# Substitutions in a minibinder against a bacterial DUF2071 domain-containing protein

Target, a bacterial DUF2071 domain-containing protein (possibly a single domain of it): MGEHIDSKITRWDDSHRQWPLPHLPWTMKQTWNDLLFAHYPIKLEVLRRLVPDVLAIDSFNDMGWIGVVPFHMTGIRLRGLPPLPGTNRFPELNVRTYVTIDGKPGIYFFSLDATNLLAIKTAKIFYHLPYLYADIVVKHNGPTVEYESRRLSDDNSKLLCSYWPISEPFHAAKGTFDEWMSERYCLYTLNKRGVPLRCDILHQPWMLQHAEAEISHNTILSNQGIQVESAQPILHFSKKIEVRMWPLVHAID

Starting minibinder, 63 residues: MIRLGMSDEDFERFLRRYREEFGEEQLEEVIEIIEIFESKGVEIYAVDTEDPNALFPLAFRKR

Folding the sequences together gives this model.
């Protein structure tokens, strides 16, 4: 029997999730690397106009929050396959906010910018995620990540920044902003009729670091009509995290 | 013609259910993606499940 195969591929601890995983096999796993969380406060009434009405906005300290999240993916593979050449690694830039349906707090994406056309098509079709095509270059200078993104479709939005960790790694303390923004275990999306769909995910609790960044150019938010309250984000870094994604389900039974 | 590694009857059922949920335009895009995976030697299969809430869970196999 293939116990060694099972022990390598299966049985992540899911006891930290607030609800059980679907009774389905996972579909895809990914590793997210050199990730910056840049969180901007936004007034709830402004955020309400940007987020579909069926999605309840999550707030922290009576504010909404927008995450701008540059990183790069590695180890992308579909269940049952080896990594496919040309699709198993690429950089990505997410713009997201936080929502809940039926007591399942999750992530709603305004945009996901990526460099890989097949991955973009696949994610749009099978997960209804708002992927956009972009040119993204990631370079390392010691501990500093130099990140340049230019959206090639749509509105030509740009992000030019350098960022680096400034603390030892830690797990978020319970009840903090760090836990609230990072310990999310599903993604929400809508079908063409506005029906909410959920993709359940599993990852270990985030290993976070405090971060600093030099953001020399950023039109990602303004070009999407997202008017934040401060140009100074709350910054976190994460070196590496492995994520598994489950098949899409209706978010409302 | 791509069949998702299933019988003609199962494939017809998949297409009908997919169109009902997502519409004809999205169905055409699914077929395009299946053809791209096939060109890379990858078959896509529908996963049989008892979860009535699941939306077209798929599995993949290299040929």
């Amino acid at each position: 029997m293939g116990e060694h195969i099972d022990s390598k591929i299966t049985r992540w601890d899911d006891s930290h999730r607030q609800w059980p995983l679907p009774h389905l096999p996972w579909t895809m796993k990914q590793t997210w690397n050199d990730l910056l969380f840049a969180h901007y406060p936004i007034k709830l009434e402004v955020l309400r106009r940007l987020v579909p009405d069926v999605l309840a906005i999550d707030s922290f300290n009576d504010m909404g929050w927008i995450g701008v999240v540059p990183f790069h993916m590695t180890g992308i593979r579909l269940r049952g396959l080896p990594p496919l050449p040309g699709t198993n690694r690429f950089p990505e830039l997410n713009v997201r906010t936080y929502v809940t349906i039926d007591g399942k707090p999750g992530i709603y994406f305004f945009s996901l910018d990526a460099t890989n056309l097949l991955a973009i098509k696949t994610a749009k079709i099978f997960y209804h995620l708002p992927y956009l095509y972009a040119d993204i270059v990631v370079k390392h200078n010691g501990p500093t990540v130099e990140y340049e993104s230019r959206r090639l479709s749509d509105d030509n939005s740009k992000l030019l920044c350098s960022y680096w960790p400034i603390s030892e790694p830690f797990h978020a303390a319970k009840g903090t902003f760090d836990e609230w923004m990072s310990e999310r275990y599903c993604l929400y999306t809508l079908n063409k009729r506005g029906v909410p769909l959920r993709c359940d995910i599993l990852h270990q609790p985030w290993m976070l670091q405090h971060a600093e960044a030099e953001i020399s150019h950023n039109t990602i938010l303004s070009n999407q009509g997202i008017q934040v309250e401060s140009a100074q984000p709350i910054l976190h870094f994460s070196k590496k995290i492995e994520v598994r994604m489950w098949p899409l389900v209706h978010a409302i039974d | 013609m791509i069949r998702l590694g299933m019988s003609d009857e199962d494939f017809e059922r998949f297409l009908r259910r997919y169109r009902e949920e997502f519409g004809e335009e999205q169905l055409e895009e699914v077929i395009e993606i299946i053809e791209i995976f096939e060109s890379k030697g990858v078959e896509i299969y529908a996963v049989d499940t008892e979860d009535p809430n699941a939306l077209f869970p798929l599995a993949f196999r290299k040929r």

The site includes a target helix carrying Leu118, Lys121, Thr122, Ile125 and Phe126, which mainly faces the binder's second helix. A target loop from Leu78 to Pro85 meets that binder helix and both binder strands. The binder's first helix reaches the target's Asn191 to Arg193 segment, and a binder loop lies along target Leu24 and Pro247 to His250.

All structures and binding effects here are computed rather than measured, and they may be mistaken. Each round modifies the incumbent, the best design so far.

## Target Arg193 and the Phe126 helix

Round 1 makes the substitution E20D in the binder's first helix, where Glu20 has a backbone hydrogen bond to target Arg193. The binder with E20D roughly matches the incumbent in predicted binding, so the starting design stays. The variant cannot be placed on the target with confidence, which leaves its contacts uncertain. A residue that binds through its backbone may simply be indifferent to a shorter side chain.

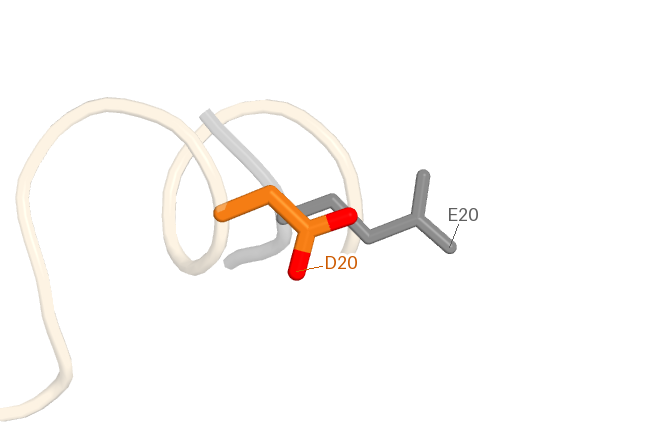
E20D is shown with the old side chain gray and the new one orange; target residues, blue in close-ups, are too distant to appear here. Throughout, dashed lines are the polar contacts of just the one model drawn; some don't hold up in repeat predictions, and the text doesn't count them.

Round 2 tries I33L in the second helix, where binder Ile33 rests against target Lys121 and Ile125. Taken on its own, I33L appears to favor binding in the prediction, and the variant becomes the incumbent. Leu33 keeps those neighbors and also reaches target Thr122 and Phe126, although binder Glu20 loses its bond to target Arg193. Moving the branch point away from the backbone probably fits the side chain better to the target helix.

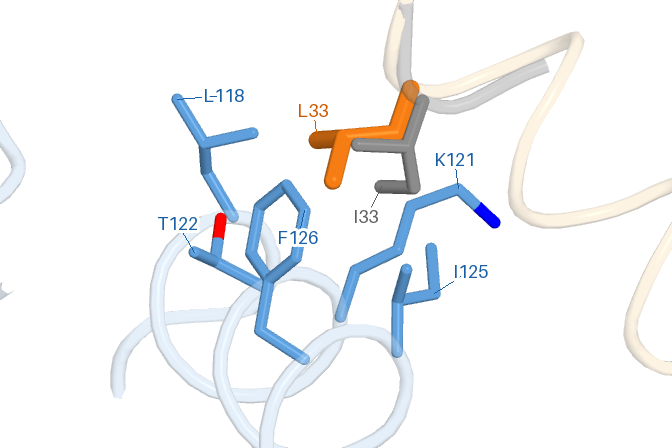
I33L is shown with target Leu118, Lys121, Thr122, Ile125 and Phe126.

Round 3 introduces L58I in the second strand, where binder Leu58 touches target Phe126. Basically, L58I pushes predicted binding upward, and it is carried forward. Ile58 touches the same ring, and the bond from binder Glu20 to target Arg193 returns. The local contacts do not explain the gain, though β-branched residues such as isoleucine generally suit strands.

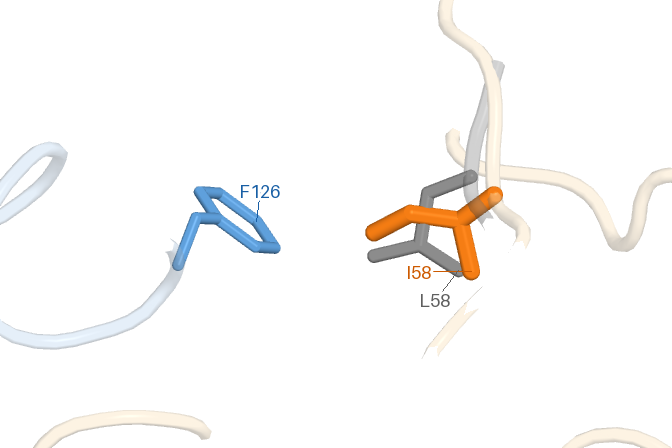
L58I is shown beside target Phe126.

## Target His250, Leu81 and Ile125

Round 4 tests E21Y/L33Q. Binder Glu21 hydrogen-bonds to target Asn191 and His250, leans on His250, and pairs backbone to backbone with target Lys192. Binder Leu33 sits against target Lys121, Thr122, Ile125 and Phe126. What E21Y/L33Q does to predicted binding is weaken it greatly, and both substitutions are dropped. No reliable bound structure emerges. Tyrosine may disrupt the polar network and glutamine may be too polar for its surroundings, but their effects cannot be separated.

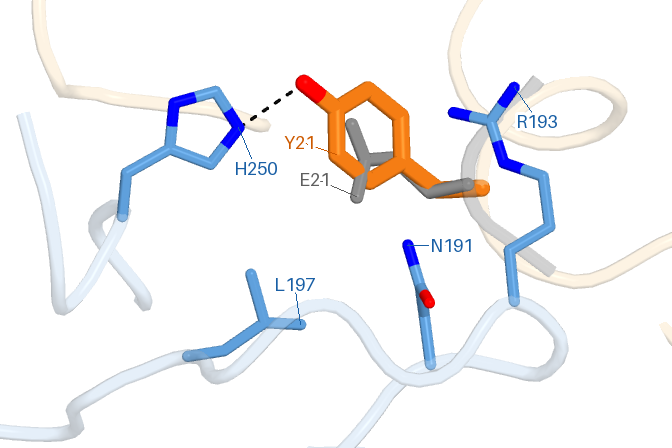
E21Y is shown with target Asn191, Arg193, Leu197 and His250.

Round 5 puts F60R in the second strand, where binder Phe60 contacts target Leu78, Leu81 and Phe126. For this binder, F60R is predicted to hinder binding severely, so Phe60 stays. How the variant sits on the target is uncertain. A likely cost is placing a charged group, which prefers water, among nonpolar side chains that previously met an aromatic ring.

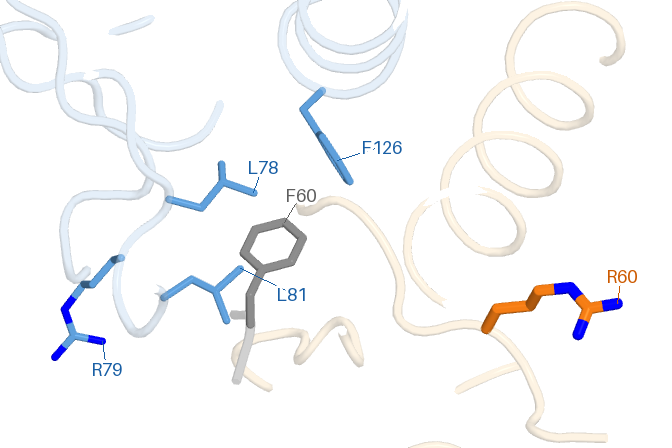
F60R, laid onto the earlier design's pose, is shown with target Leu78, Arg79, Leu81 and Phe126.

Round 6 makes V30E in the second helix, where binder Val30 lies against target Ile125. If V30E is applied, binding is expected to go down sharply, and the incumbent is unchanged. The modelled complex is too uncertain to yield new contacts. Glutamate would presumably shed water near the isoleucine without receiving a hydrogen bond from that side chain in return.

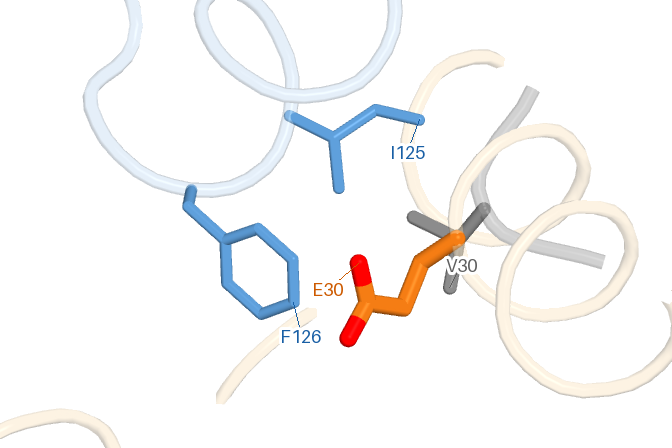
V30E is shown with target Ile125 and Phe126.

Round 7 tries Y18I in the first helix. Binder Tyr18 presses against target Ile125 and hydrogen-bonds to its backbone. The binder with Y18I is predicted to underperform the incumbent by a wide margin and is set aside. It has no dependable placement on the target. Isoleucine lacks both the reach of the ring and the hydroxyl, so lost packing and a lost hydrogen bond are each plausible causes.

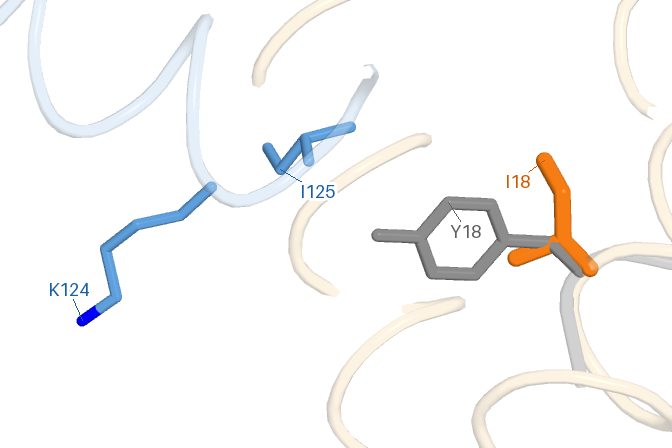
Y18I is shown with target Lys124 and Ile125.

## Target Leu24 and the His250 strand

Round 8 introduces A54V in the binder loop, where Ala54 only grazes target Leu24, Leu248 and Val249. Taken on its own, A54V appears to favor modelled binding strongly, and it joins I33L and L58I in the incumbent. Val54 settles against target Leu24, and elsewhere binder Glu25 gains a salt bridge with target Lys192. The added methyl groups probably fill nonpolar space that alanine leaves open.

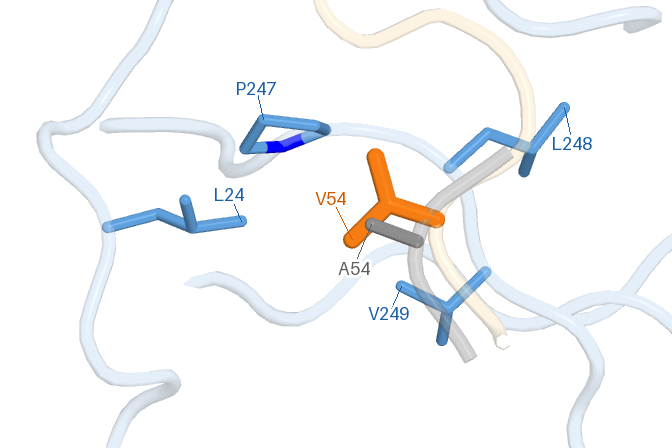
A54V is shown with target Leu24, Pro247, Leu248 and Val249.

Round 9 tests E21H, replacing the binder glutamate that bonds to target Asn191, His250 and the Lys192 backbone. Basically, E21H pushes computed binding downward, so Glu21 stays. His21 keeps the bonds to Asn191 and Lys192 and now leans on Asn191, but it no longer engages His250. The salt bridge from binder Glu25 also disappears, as does some packing by binder Phe37 and Phe60. A carboxylate seems better suited than a ring to bridging Asn191 and His250.

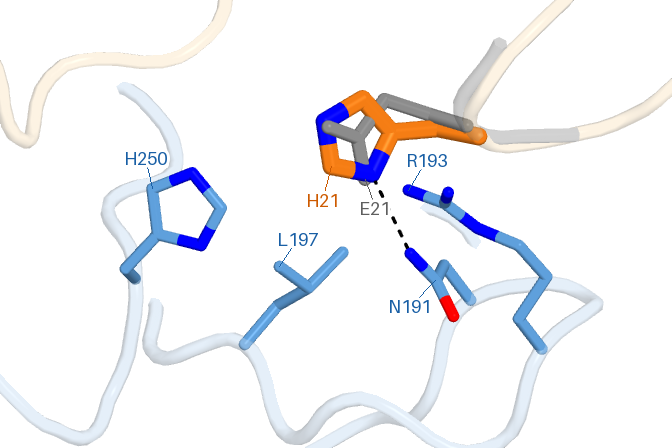
E21H is shown with target Asn191, Arg193, Leu197 and His250.

## Around target Phe126 and Lys192

Round 10 makes F60L, at the binder ring that spans target Leu78, Leu81 and Phe126. What F60L does to predicted binding is weaken it considerably, and it is not kept. Leu60 reaches only Leu81. Binder Glu25 loses its salt bridge, and binder Asn53 stops resting on target His250. Hydrophobicity alone appears insufficient here, since the smaller leucine covers less of the patch.

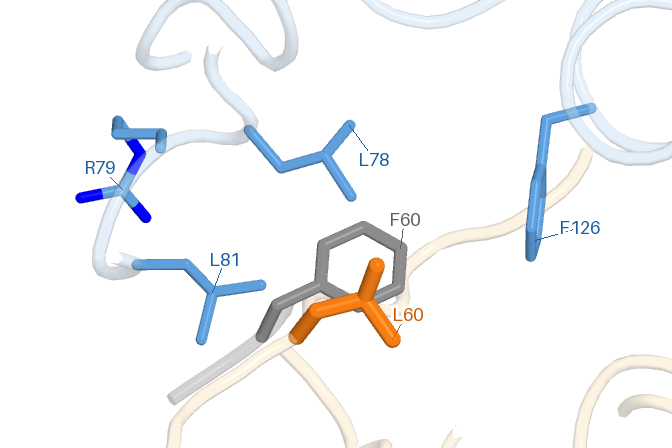
F60L is shown with target Leu78, Arg79, Leu81 and Phe126.

Round 11 tries L33D, where binder Leu33 meets target Lys121, Thr122, Ile125 and Phe126. For this binder, L33D heavily hinders modelled binding, so Leu33 stays. Asp33 forms a salt bridge with Lys121 and still touches Ile125, but lets go of Thr122 and Phe126. Binder Glu32 loses its own bridge to Lys121, so one ion pair merely replaces another. Binder Phe37 shifts from target Leu78 to Thr122, and the Glu25 bridge is lost too. The position probably needs nonpolar bulk, which is also consistent with round 4.

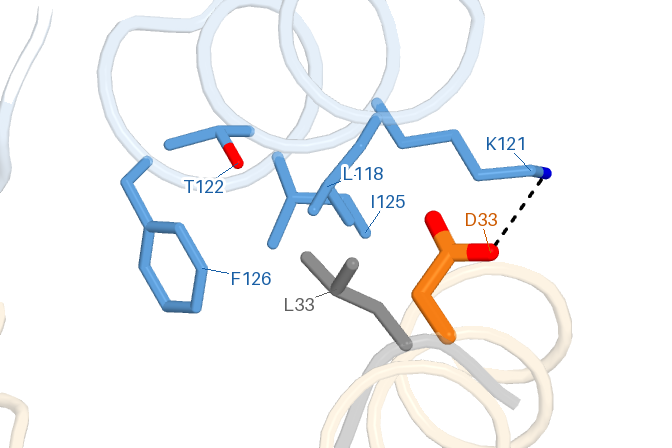
L33D is shown with target Leu118, Lys121, Thr122, Ile125 and Phe126.

Round 12 introduces E25D in the second helix, where binder Glu25 pairs with target Lys192. If E25D is applied, binding is expected to stay about flat, and the incumbent remains. Asp25 has no persistent target contact, while binder Lys40 comes to rest on target Leu118. The salt bridge thus seems dispensable, which points to packing as the source of the gain in round 8.

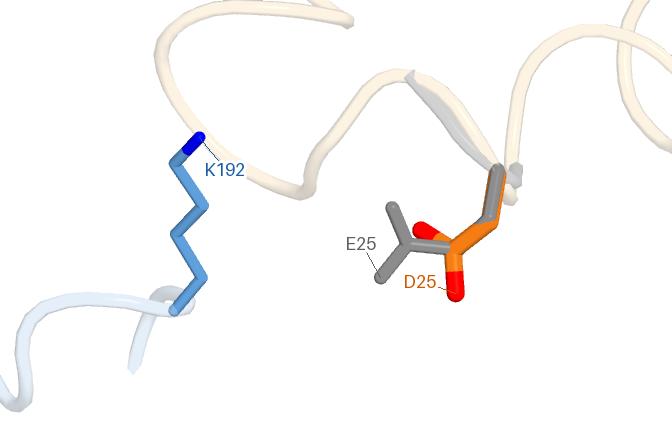
E25D is shown beside target Lys192.

## The target loop from Leu78 to Pro85

Round 13 tests K40L/K62L. Binder Lys40, in the second helix, just brushes target Leu118, and binder Lys62, in the second strand, skims target Gly80 and Leu81. The binder with K40L/K62L is predicted to outbind the incumbent and takes its place. Leu40 lies against target Pro85, and Leu62 against target Leu81 and Pro82. Leucines plausibly suit this nonpolar loop better than lysines, although neither substitution can be credited separately.

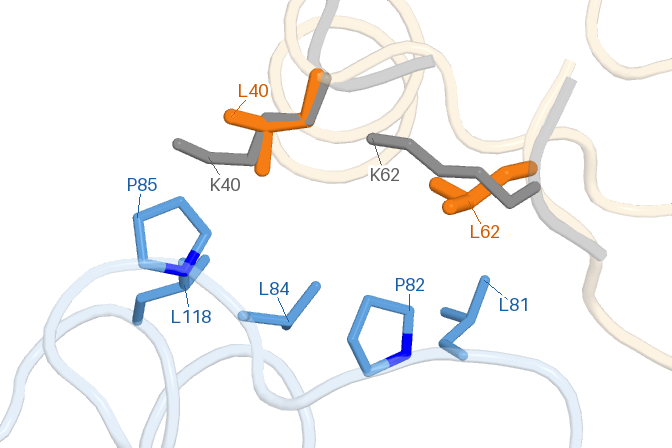
K40L/K62L is shown with target Leu81, Pro82, Leu84, Pro85 and Leu118.

Round 14 applies F60L to this new incumbent, in which binder Phe60 still touches target Leu78, Leu81 and Phe126. Taken on its own, F60L again appears to disfavor predicted binding, though less severely than in round 10, and it is discarded. Leu60 holds Leu78 and Leu81 but misses Phe126. Binder Phe37 comes away from target Leu78 and Leu84, and binder Asn53 loses its packing with target His250. The added leucines may cushion the change, but both F60L variants suggest that reaching Phe126 takes a larger side chain.

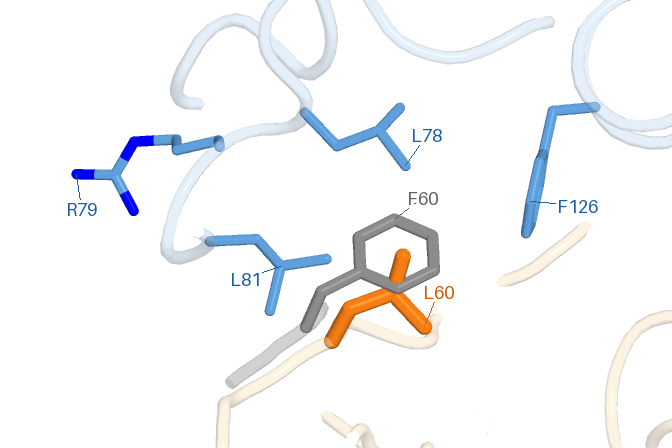
F60L is shown among target Leu78, Arg79, Leu81 and Phe126.

Round 15 makes V42I in the first strand, where binder Val42 touches target Leu81. Basically, V42I moves predicted binding in neither direction, so Val42 stays. Ile42 contacts the same leucine and finds no new partner, which suggests that the extra carbon is tolerated but contributes little.

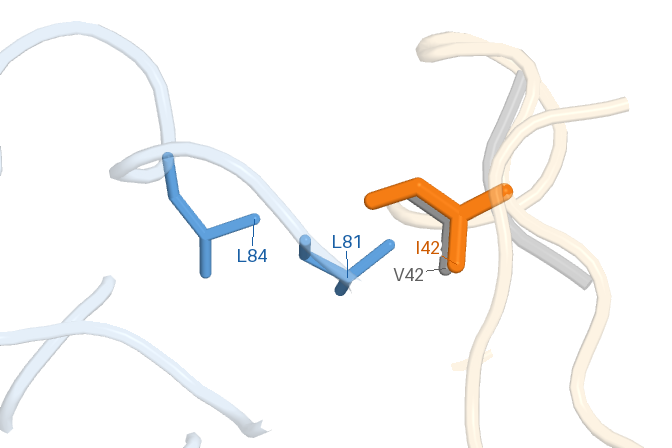
V42I is shown with target Leu81 and Leu84.

## Target Arg193 and Ile125

Round 16 tries E20D/V30A. Binder Glu20 bonds through its backbone to target Arg193, and binder Val30 lies against target Ile125. What E20D/V30A does to computed binding is leave it much as it is, and neither substitution is adopted. Asp20 and Ala30 preserve those contacts. Binder Gln26 gains hydrogen bonds to target His128 and the Lys124 backbone, and binder Leu33 regains a lapsed contact with target Thr122. At least in this pairing, position 30 accepts a smaller residue, so the penalty for V30E more likely reflects glutamate's charge or length than a need for valine.

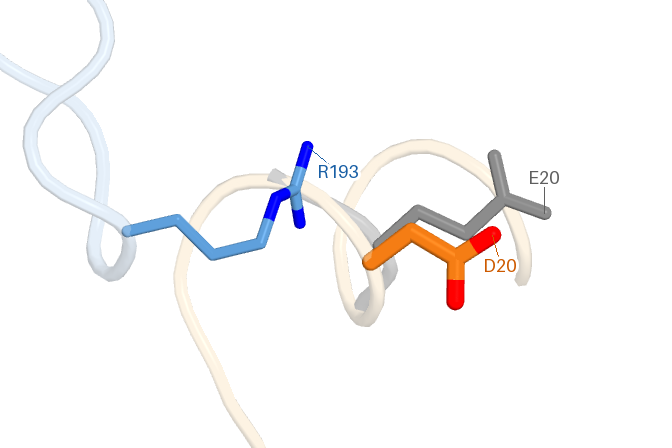
E20D is shown beside target Arg193.

## The whole interface

The best design overall is the incumbent from round 13, carrying I33L/K40L/A54V/L58I/K62L. It is predicted to bind far better than the start, and its interface is modelled with confidence.

Its sequence: MIRLGMSDEDFERFLRRYREEFGEEQLEEVIELIEIFESLGVEIYAVDTEDPNVLFPIAFRLR

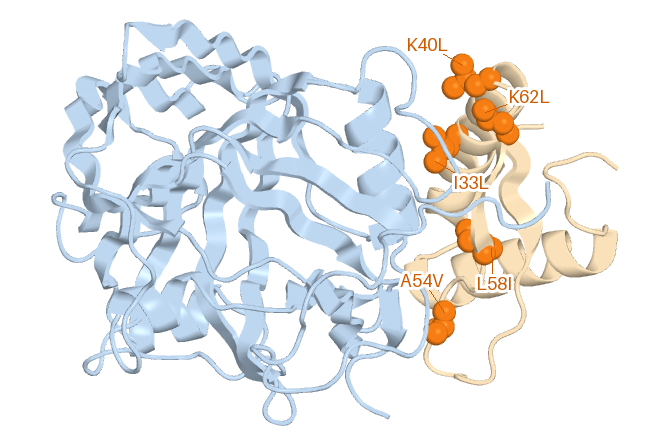
The whole final complex is shown with the target pale blue, the binder pale orange and the side chains that differ from the start as orange spheres.

The predictions favor a binder that covers the target's nonpolar surface with well-fitted side chains. Around target Ile125 and Phe126, that means leucine at binder position 33, isoleucine at 58, a small nonpolar residue at 30, and phenylalanine at 60, whose ring also reaches target Leu78 and Leu81. They also favor valine at binder position 54 against target Leu24, and leucines at 40 and 62, tested only together, against the target's Leu81 to Pro85 stretch. Valine and isoleucine serve about equally at 42. Binder Phe22, Phe37, Asn53 and Leu55 contact the target as well, but their preferences are untested.

Among polar contacts, the predictions favor keeping binder Tyr18 on the backbone of target Ile125, and binder Glu21 between target Asn191 and His250. Either acidic residue is acceptable at binder positions 20 and 25. They disfavor acids at 30 and 33, arginine or leucine at 60, isoleucine at 18, histidine at 21, and giving up nonpolar packing in exchange for a salt bridge.